The starting design is a 70-residue, three-helix minibinder that lays its second and third helices against a Leifsonia protein, the Activator of Hsp90 ATPase homologue 1/2-like C-terminal domain-containing protein. All structures and binding effects here are computed, not measured.

Target: MASLTVERVVAAPPQRVWRAFADPVALASWFWPPRLETDARVEAVPGGELRIRSEVADLGVSGRVSDVDEGRMLATSWRWDGEDHETAVTIELVPDDGGTRVVVRQDGFPDERATADHVTGWNDCLDRLVATA

Starting binder: SELDEFEARIRALERITDREEKKRELWELFRALREARARDRSSEEGTPERQRAFVSLAIQIAFLLVQFRD

Structure prediction before any mutation:
């Protein structure tokens, strides 16, 4: 029952940051390093699919979109290929003086090590998003 | 065990301070783990529990790799 919150300020308006998460091509372009040749699917509507996959890495994430407030919030389940358990991810976009504060919350980790690993992962991913903006 | 060896290699990698060396070693370890996972998947000794352990290690390595921009 562990959870995380990670945030970063991105120097781009919320509409542009929204596309980084809700547009499959954009999501694939920044989420993982280019050498992983990431494919992504995301349909930002309730019941929509989330899929992020690297065949190079043999790593993948699957989820189902649970809630959407376009330009402001995307909520999805999150399960790694080969793992049994599922977590819940919420990505909130808060306007911040011409930029956007991206707030990632993820709940439902089975233990503190899984939580800590994902904190590290999200911090690094969001740093990539910041640098891309 | 093989899983224990990968865990030890990840811990050793975390102590590398030179970023180019760390990146090189991470990719080498990543490739080795991918090969081990493929072998285990086709092995008579492969189990869902063992595959889950390999996946956990792969996720740890991926999280270290995302810090690099290339």
């Amino acid at each position: 029952m562990a959870s995380l919150t990670v945030e970063r300020v991105v120097a781009a308006p919320p509409q542009r940051v929204w596309r980084a998460f809700a547009d499959p091509v954009a999501l694939a372009s920044w989420f993982w390093p280019p050498r992983l040749e990431t494919d992504a699917r995301v349909e930002a509507v309730p019941g929509g699919e989330l899929r992020i996959r690297s065949e190079v890495a043999d790593l993948g994430v699957s989820g189902r979109v649970s809630d959407v407030d376009e330009g402001r919030m995307l909520a999805t389940s999150w399960r790694w290929d080969g793992e049994d358990h599922e977590t819940a991810v919420t990505i909130e976009l808060v306007p911040d003086d011409g930029g956007t504060r991206v707030v990632v919350r993820q709940d439902g980790f089975p233990d503190e090590r899984a939580t800590a690993d994902h904190v590290t992962g999200w911090n690094d991913c969001l740093d990539r998003l910041v640098a891309t903006a | 065990s093989e899983l224990d060896e990968f865990e030890a290699r990840i811990r050793a990698l975390e102590r590398i301070t030179d970023r180019e060396e760390k990146k090189r070693e991470l990719w080498e370890l990543f490739r080795a783990l991918r090969e081990a996972r493929a072998r285990d998947r086709s092995s008579e000794e492969g189990t869902p529990e063992r595959q889950r352990a390999f996946v956990s290690l792969a996720i740890q390595i991926a999280f270290l790799l995302v810090q690099f921009r290339d």

On binder helix 2, Trp27 and Phe30 rest against target Arg35, Leu36 and Ala57, Arg34 hydrogen-bonds to the target backbone, and Arg37 and Arg41 pair with target Asp58. On helix 3, Arg52 pairs with target Asp84, Ile59 and Phe63 meet target Trp80, and Val66 lies against target Pro33, Asp124 and Cys125. Helix 1 reaches target Arg113, and the tail reaches target Arg128. Each trial mutates the parent, meaning the best design so far.

## Trial 1: Ile59Tyr

Following Ile59Tyr, predicted binding is reduced. The isoleucine on helix 3 sits against target Trp80, whereas the tyrosine variant cannot be placed reliably on the target. A rigid ring may fit poorly here, and Ile59 stays.

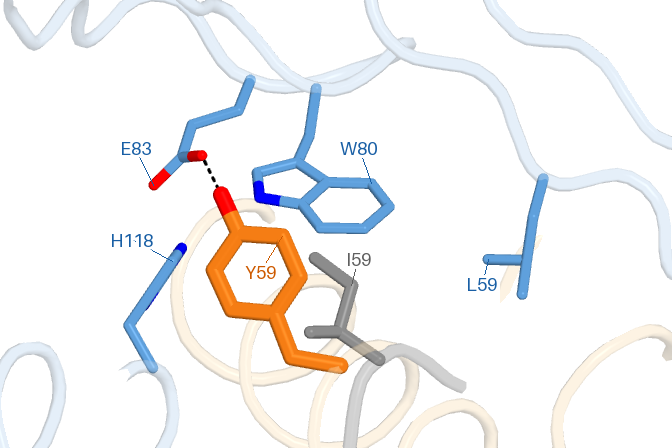
Ile59Tyr beside target Leu59, Trp80, Glu83 and His118, with the old side chain gray, the new one orange and target residues blue. Each close-up shows one of several predicted models, with close polar atoms joined by dashes; only those that persist from model to model count as bonds in the text.

## Trial 2: Glu7Asp and Arg41Met

If you make Glu7Asp and Arg41Met, predicted binding goes down. In the parent, these positions form salt bridges with target Arg113 and Asp58, respectively. Shortening the acid or removing the positive charge could undo that pairing, but the variant's placement is uncertain. Neither mutation is kept.

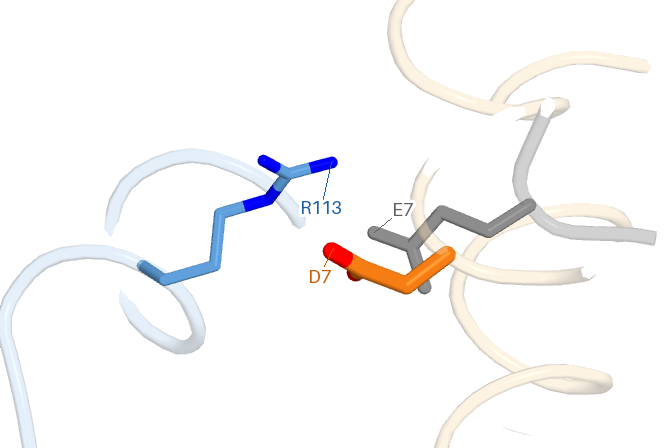
Glu7Asp with target Arg113.

## Trial 3: Lys23Arg and Trp27Tyr

In the modelled complex, the Lys23Arg/Trp27Tyr variant binds less favorably than the parent and is dropped. Binder Lys23 has no lasting contact, while Trp27 covers target Arg35 and Leu36. Shrinking that ring is the likelier cause, though there is no dependable structure to confirm it.

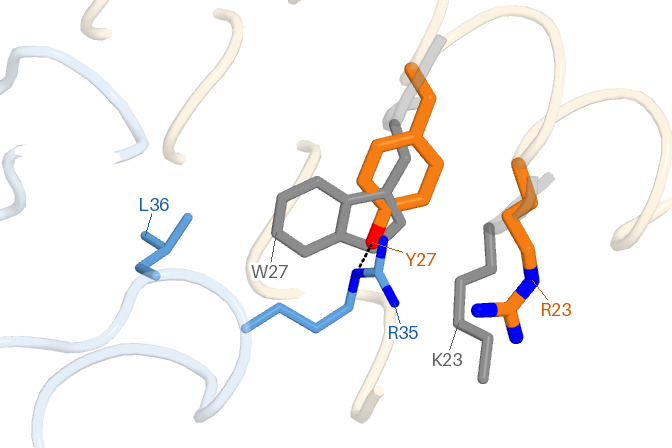
Trp27Tyr and Lys23Arg, with target Arg35 and Leu36.

## Trial 4: Phe30Leu and Arg37Tyr

The Phe30Leu/Arg37Tyr variant is predicted to be a weaker binder than the parent, with no well-defined position on the target. Binder Phe30 touches target Leu36 and Ala57, and Arg37 holds both the backbone and carboxylate of target Asp58. Tyrosine cannot supply that charge, which may matter. The parent stands.

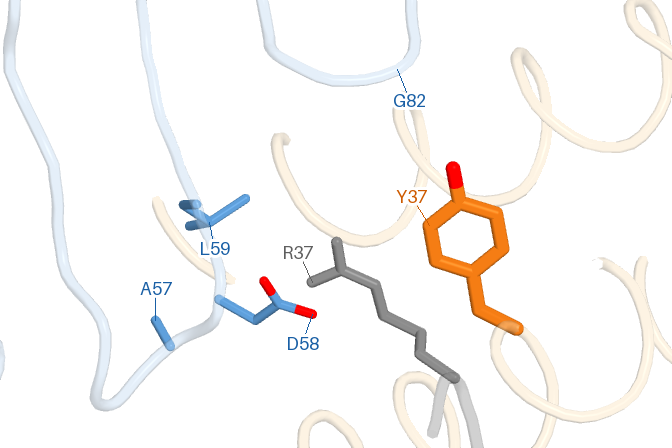
Arg37Tyr near target Ala57, Asp58 and Leu59.

## Trial 5: Phe30Tyr and Phe63Lys

If Phe30Tyr and Phe63Lys are introduced, the predicted verdict is impaired binding, so both are discarded. Binder Phe63 nestles among target Trp80, Asp117, His118 and Gly121. Lysine would trade that aromatic packing for a charge, and tyrosine would bring a hydroxyl near target Leu36. Either could hurt, but the variant's arrangement is unresolved.

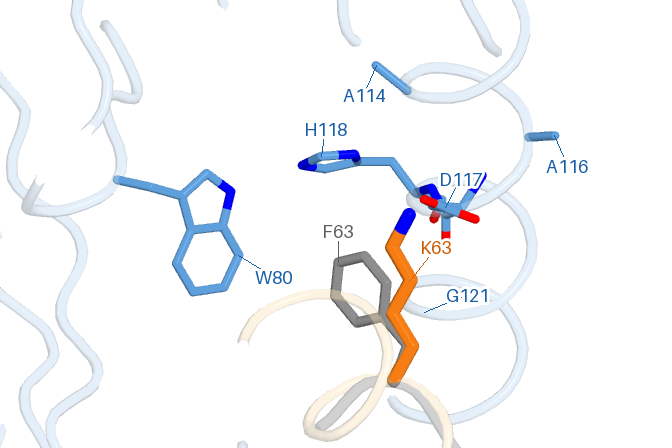
Phe63Lys, laid onto the earlier design's pose, among target Trp80, Asp117, His118 and Gly121.

## Trial 6: Arg52Lys and Val55Ala

The Arg52Lys/Val55Ala variant looks like a better binder than the parent in the prediction. Lys52 keeps the salt bridge to target Asp84, and Ala55 settles onto target Gly82, which valine only grazes. Binder Ile59 also gains target Glu83, and Ala62 gains target Leu59. Smaller side chains may let helix 3 sit closer. The pair is carried forward.

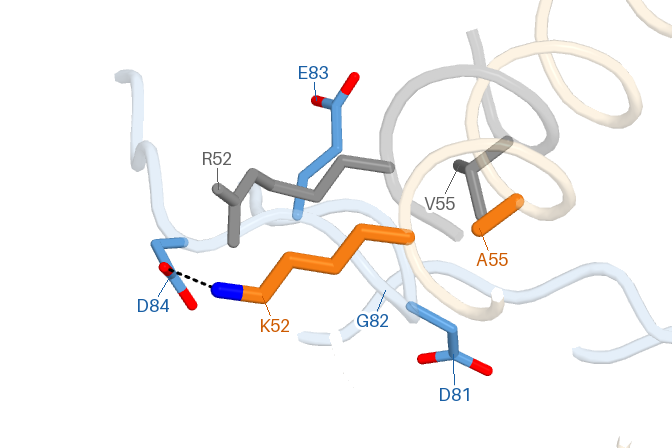
Arg52Lys and Val55Ala along the target loop from Asp81 to Asp84.

## Trial 7: Arg69Asn

Following Arg69Asn, predicted binding is enhanced. The arginine hydrogen-bonds to target Arg128 through its backbone, while asparagine uses its side chain, and binder Asp70 gains a backbone hydrogen bond with target Arg35. Removing a positive charge near these target arginines plausibly helps too. This becomes the parent.

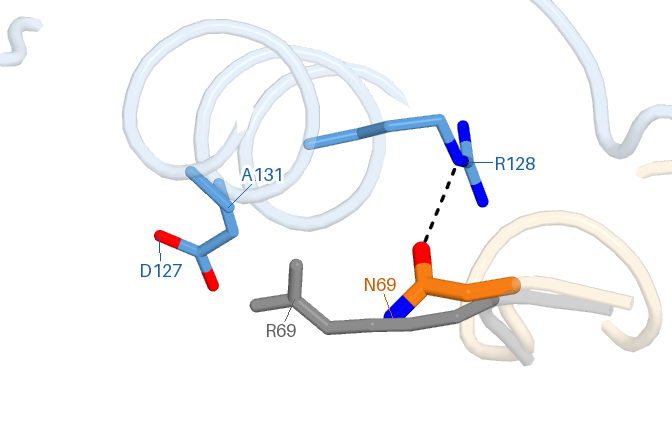
Arg69Asn with target Asp127, Arg128 and Ala131.

## Trial 8: Asn69Met

Make Asn69Met, and computed binding goes down. Methionine lies against target Pro33 instead of bonding to target Arg128, and the backbones of binder Val66 and Phe68 also release that arginine. New contacts with target Arg113 and Thr120 apparently do not compensate, so Asn69 remains.

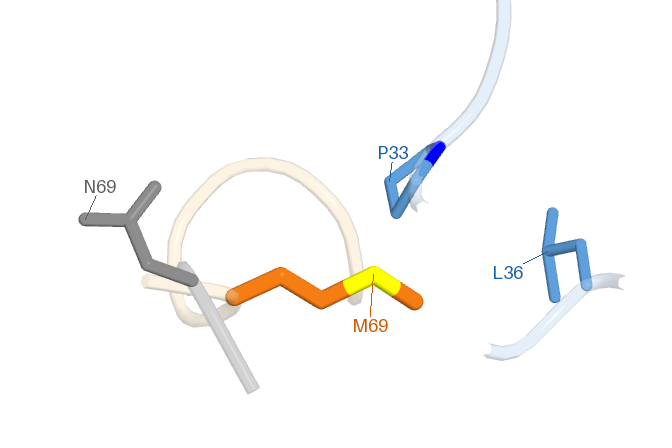
Asn69Met near target Pro33 and Leu36, with the old binder laid onto the new pose.

## Trial 9: Ile59His and Phe68Trp

Modelled with the target, the Ile59His/Phe68Trp variant binds far less favorably than the parent and is set aside. Binder Ile59 contacts target Trp80 and Glu83, and the Phe68 backbone bonds to target Arg128. The variant has no trustworthy placement. A ring at 59 is again suspect, but the bulkier tail could contribute.

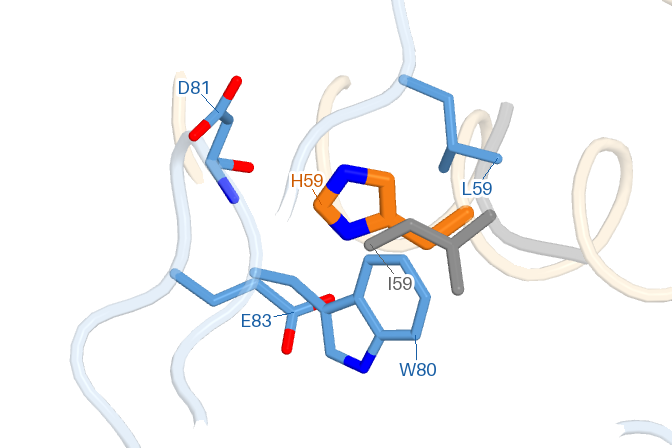
Ile59His beside target Leu59, Trp80, Asp81 and Glu83.

## Trial 10: Ala62Thr

The Ala62Thr variant is about the same as the parent in predicted binding. Threonine on helix 3 keeps alanine's contact with target Leu59 and also reaches target Trp32. There seems to be room for it, but the added contact brings no clear benefit, and Ala62 stays.

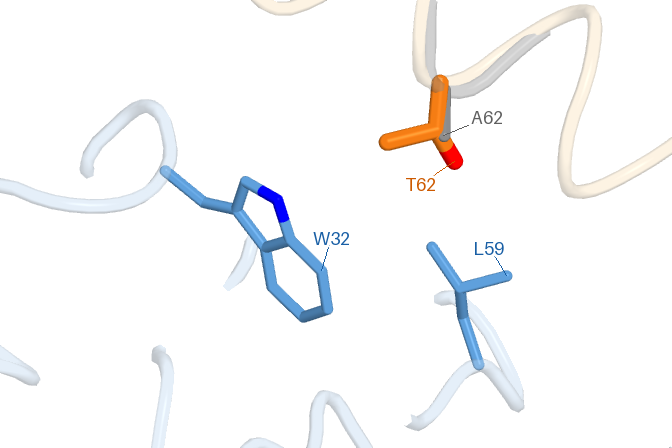
Ala62Thr with target Trp32 and Leu59.

## Trial 11: Phe30Met and Asn69Phe

With Phe30Met and Asn69Phe introduced, the computed verdict is weaker binding. Met30 keeps target Ala57 but loses target Val56. Phe69 leans on target Pro33 and Arg35, while the hydrogen bonds to target Arg128 and Arg35 disappear. As with Asn69Met, a large hydrophobic residue may draw the tail out of position. Neither change is retained.

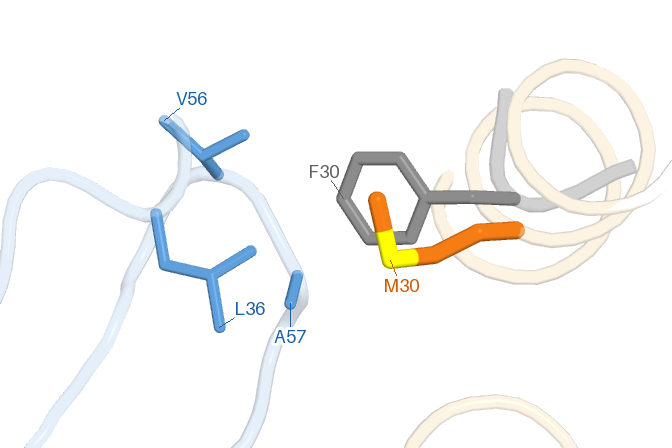
Phe30Met near target Leu36, Val56 and Ala57.

## Trial 12: Val66Met

The Val66Met variant looks, by prediction, like a far better binder than the parent. At the end of helix 3, valine touches target Asp124 and Cys125. Methionine exchanges the cysteine contact for target Trp32 and preserves the backbone bond to target Arg128. Its longer nonpolar chain probably fills space that valine cannot reach. Binder Arg34 also gains target Ala57, and Met66 goes forward.

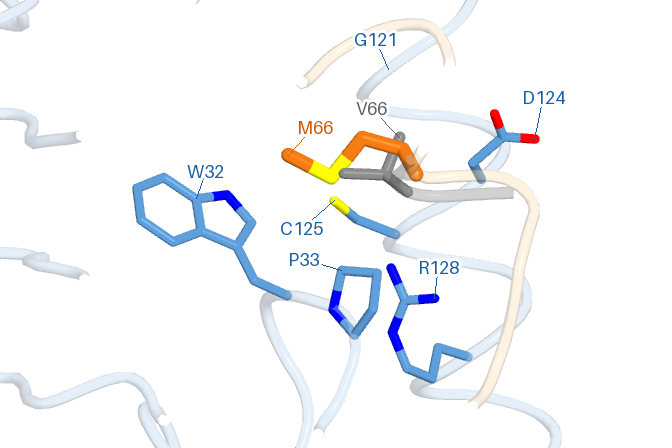
Val66Met among target Trp32, Asp124, Cys125 and Arg128.

## Trial 13: Phe30Leu and Ile59Lys

Following Phe30Leu and Ile59Lys, modelled binding is enhanced. Leu30 still meets target Ala57. Lys59 runs along target Leu59 and Trp80 and forms a salt bridge with target Glu83, which isoleucine could only touch. A flexible chain with a charged tip seems to suit this greasy patch with an acidic rim, although neither mutation is tested alone. Binder Arg34 and Ala55 lose some contact, and both mutations join the parent.

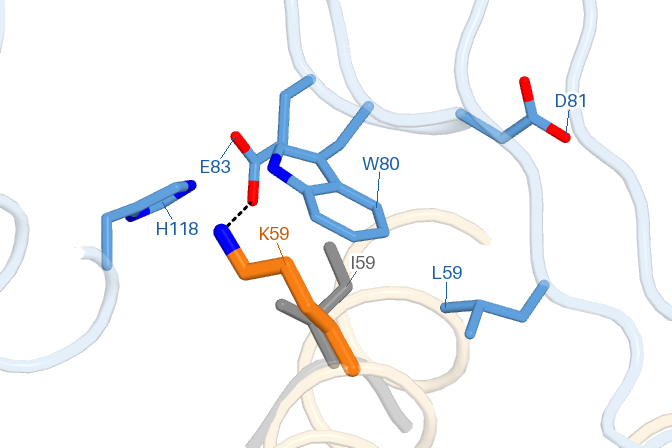
Ile59Lys with target Leu59, Trp80 and Glu83.

## Trial 14: Arg34Ile and Arg41Tyr

If you make Arg34Ile and Arg41Tyr, predicted binding falls sharply. Ile34 touches target Ala57 but gives up the hydrogen bond to the backbone of target Glu55. Tyr41 loses the salt bridge to target Asp58, and binder Arg37 lets go of that residue's backbone. This polar network appears important, and both arginines stay.

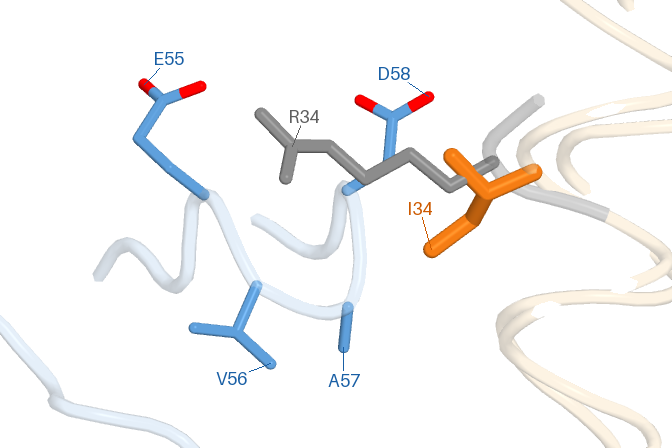
Arg34Ile beside target Glu55, Val56, Ala57 and Asp58.

## Trial 15: Gln51Glu

In the computed complex, the Gln51Glu variant binds about as favorably as the parent. The glutamine on helix 3 has no regular partner, and glutamate puts a negative charge near target Asp58. Any repulsion may be small, or offset by binder Arg34 regaining its bond to target Val56. The parent is unchanged.

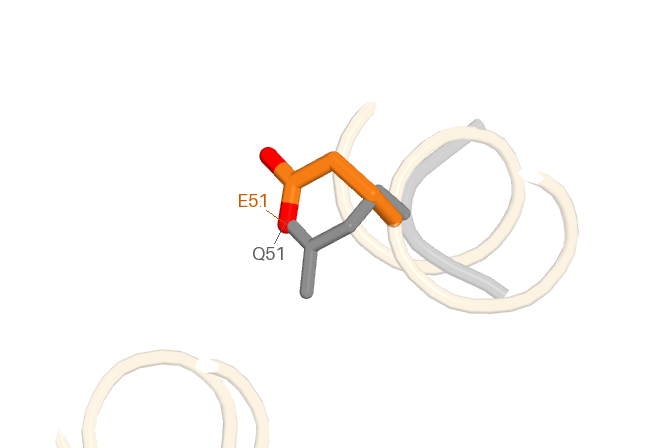
Gln51Glu, with no target residue close enough to draw.

## Trial 16: Met66Leu and Asn69Thr

The Met66Leu/Asn69Thr variant is essentially no different from the parent in expected binding and is not adopted. Leu66 keeps methionine's contacts, including target Trp32, and adds target Pro33 and Gly121. Thr69 loses the bond to target Arg128 and just brushes target Pro34. Both changes may be tolerated, or a gain may cancel a loss.

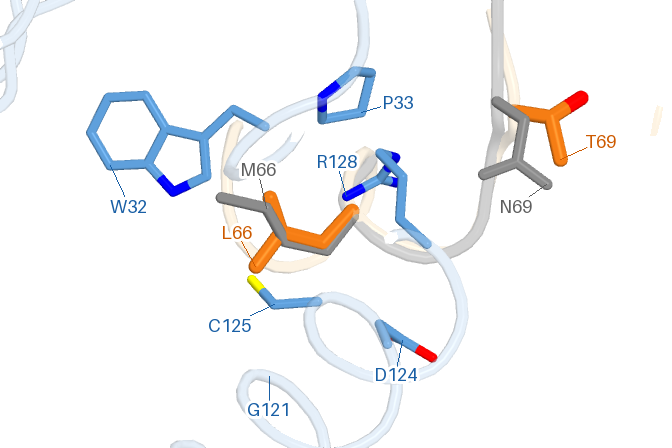
Met66Leu and Asn69Thr with target Trp32, Pro33, Gly121, Asp124 and Arg128.

## Trial 17: Asp4Glu

If Asp4Glu is introduced, the prediction is no real change in binding. Neither acid engages the target from this spot on helix 1, and the charge is conserved. Asp4 is retained.

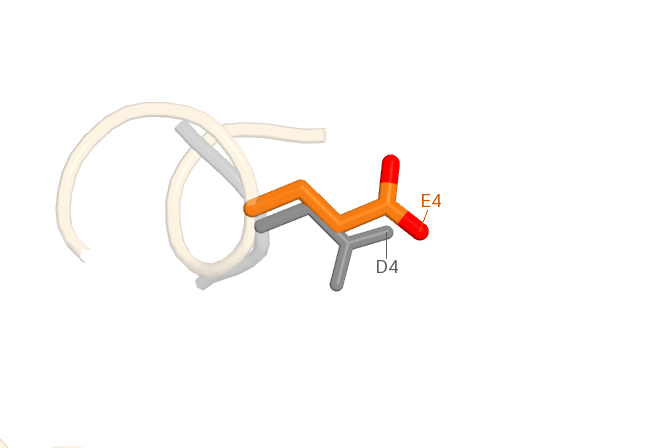
Asp4Glu, with no target residue near enough to show.

## Trial 18: Lys23Arg

The modelled Lys23Arg variant looks like neither a better nor a worse binder than the parent, so Lys23 stays. Neither side chain holds the target, and a new salt bridge from binder Asp70 to target Arg35 brings no evident gain. This points to Trp27Tyr as the problem in trial 3, although the parent has since changed.

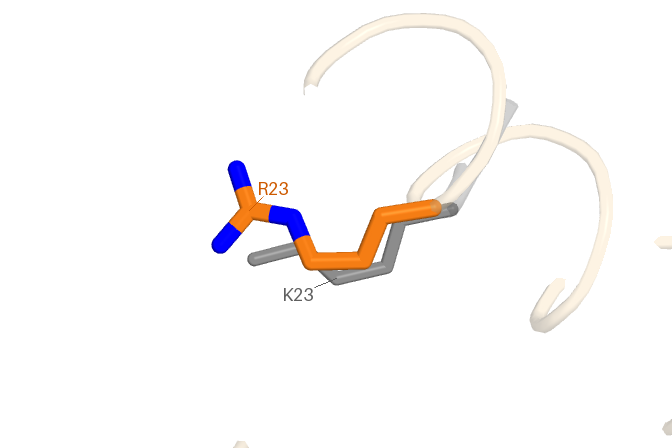
Lys23Arg, with no target residue within drawing range.

## Trial 19: Ala58Phe and Phe68Val

Following Ala58Phe and Phe68Val, predicted binding is greatly reduced, and both are rejected. Where alanine only skims the surface, binder Phe58 presses on target Ala57 and Asp58, and binder Arg37 loses its hydrogen bond there. The backbones at binder positions 66 and 68 also lose target Arg128. Crowding at 58, a displaced tail or both could be responsible.

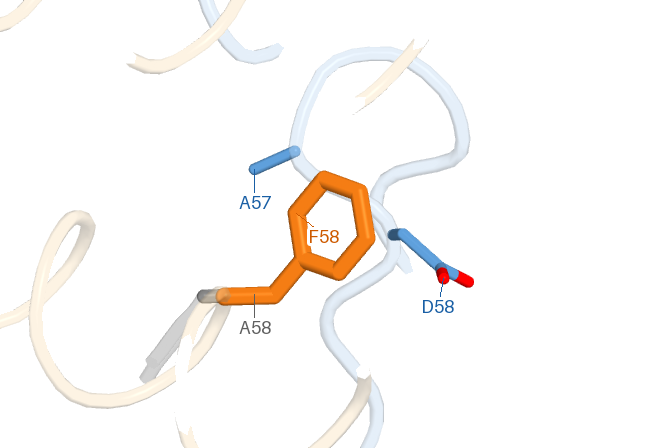
Ala58Phe with target Ala57 and Asp58.

## The final design and what the target wants

The best design comes from trial 13 and carries Phe30Leu, Arg52Lys, Val55Ala, Ile59Lys, Val66Met and Arg69Asn. It is predicted to bind far better than the start, with a confidently modelled interface.

Final binder: SELDEFEARIRALERITDREEKKRELWELLRALREARARDRSSEEGTPERQKAFASLAKQIAFLLMQFND

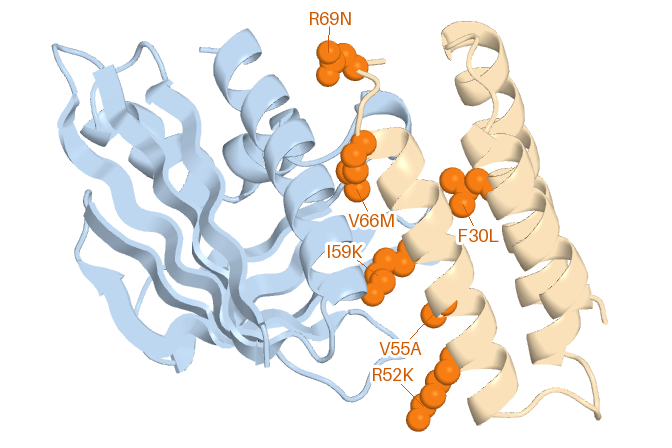
The whole final complex, with the target pale blue, the binder pale orange and side chains that differ from the start as orange spheres.

The predictions favor positive side chains facing the target's acidic residues. Binder Arg37 and Arg41 pair with target Asp58, Lys52 with target Asp84 and Lys59 with target Glu83, while Arg34 bonds to the backbone of target Glu55.

For packing, they favor keeping binder Trp27 over target Arg35 and Leu36, and Phe63 against target Trp80 and His118, with leucine sufficient at 30. Binder position 66 does best with a nonpolar chain long enough to reach target Trp32: methionine gives a large predicted gain, and leucine may also serve. Small residues appear to suit binder positions 55 and 58. In the tail, the predictions favor a compact polar residue at 69 and intact backbone bonds from 66 and 68 to target Arg128.

They argue against rings at 59, large hydrophobic residues at 69, and replacing the interface arginines of helix 2 with uncharged side chains. Lysine at 63, phenylalanine at 58 and replacements for Phe68 also deserve caution, although these, like the helix 2 arginine changes, are seen only in paired mutations.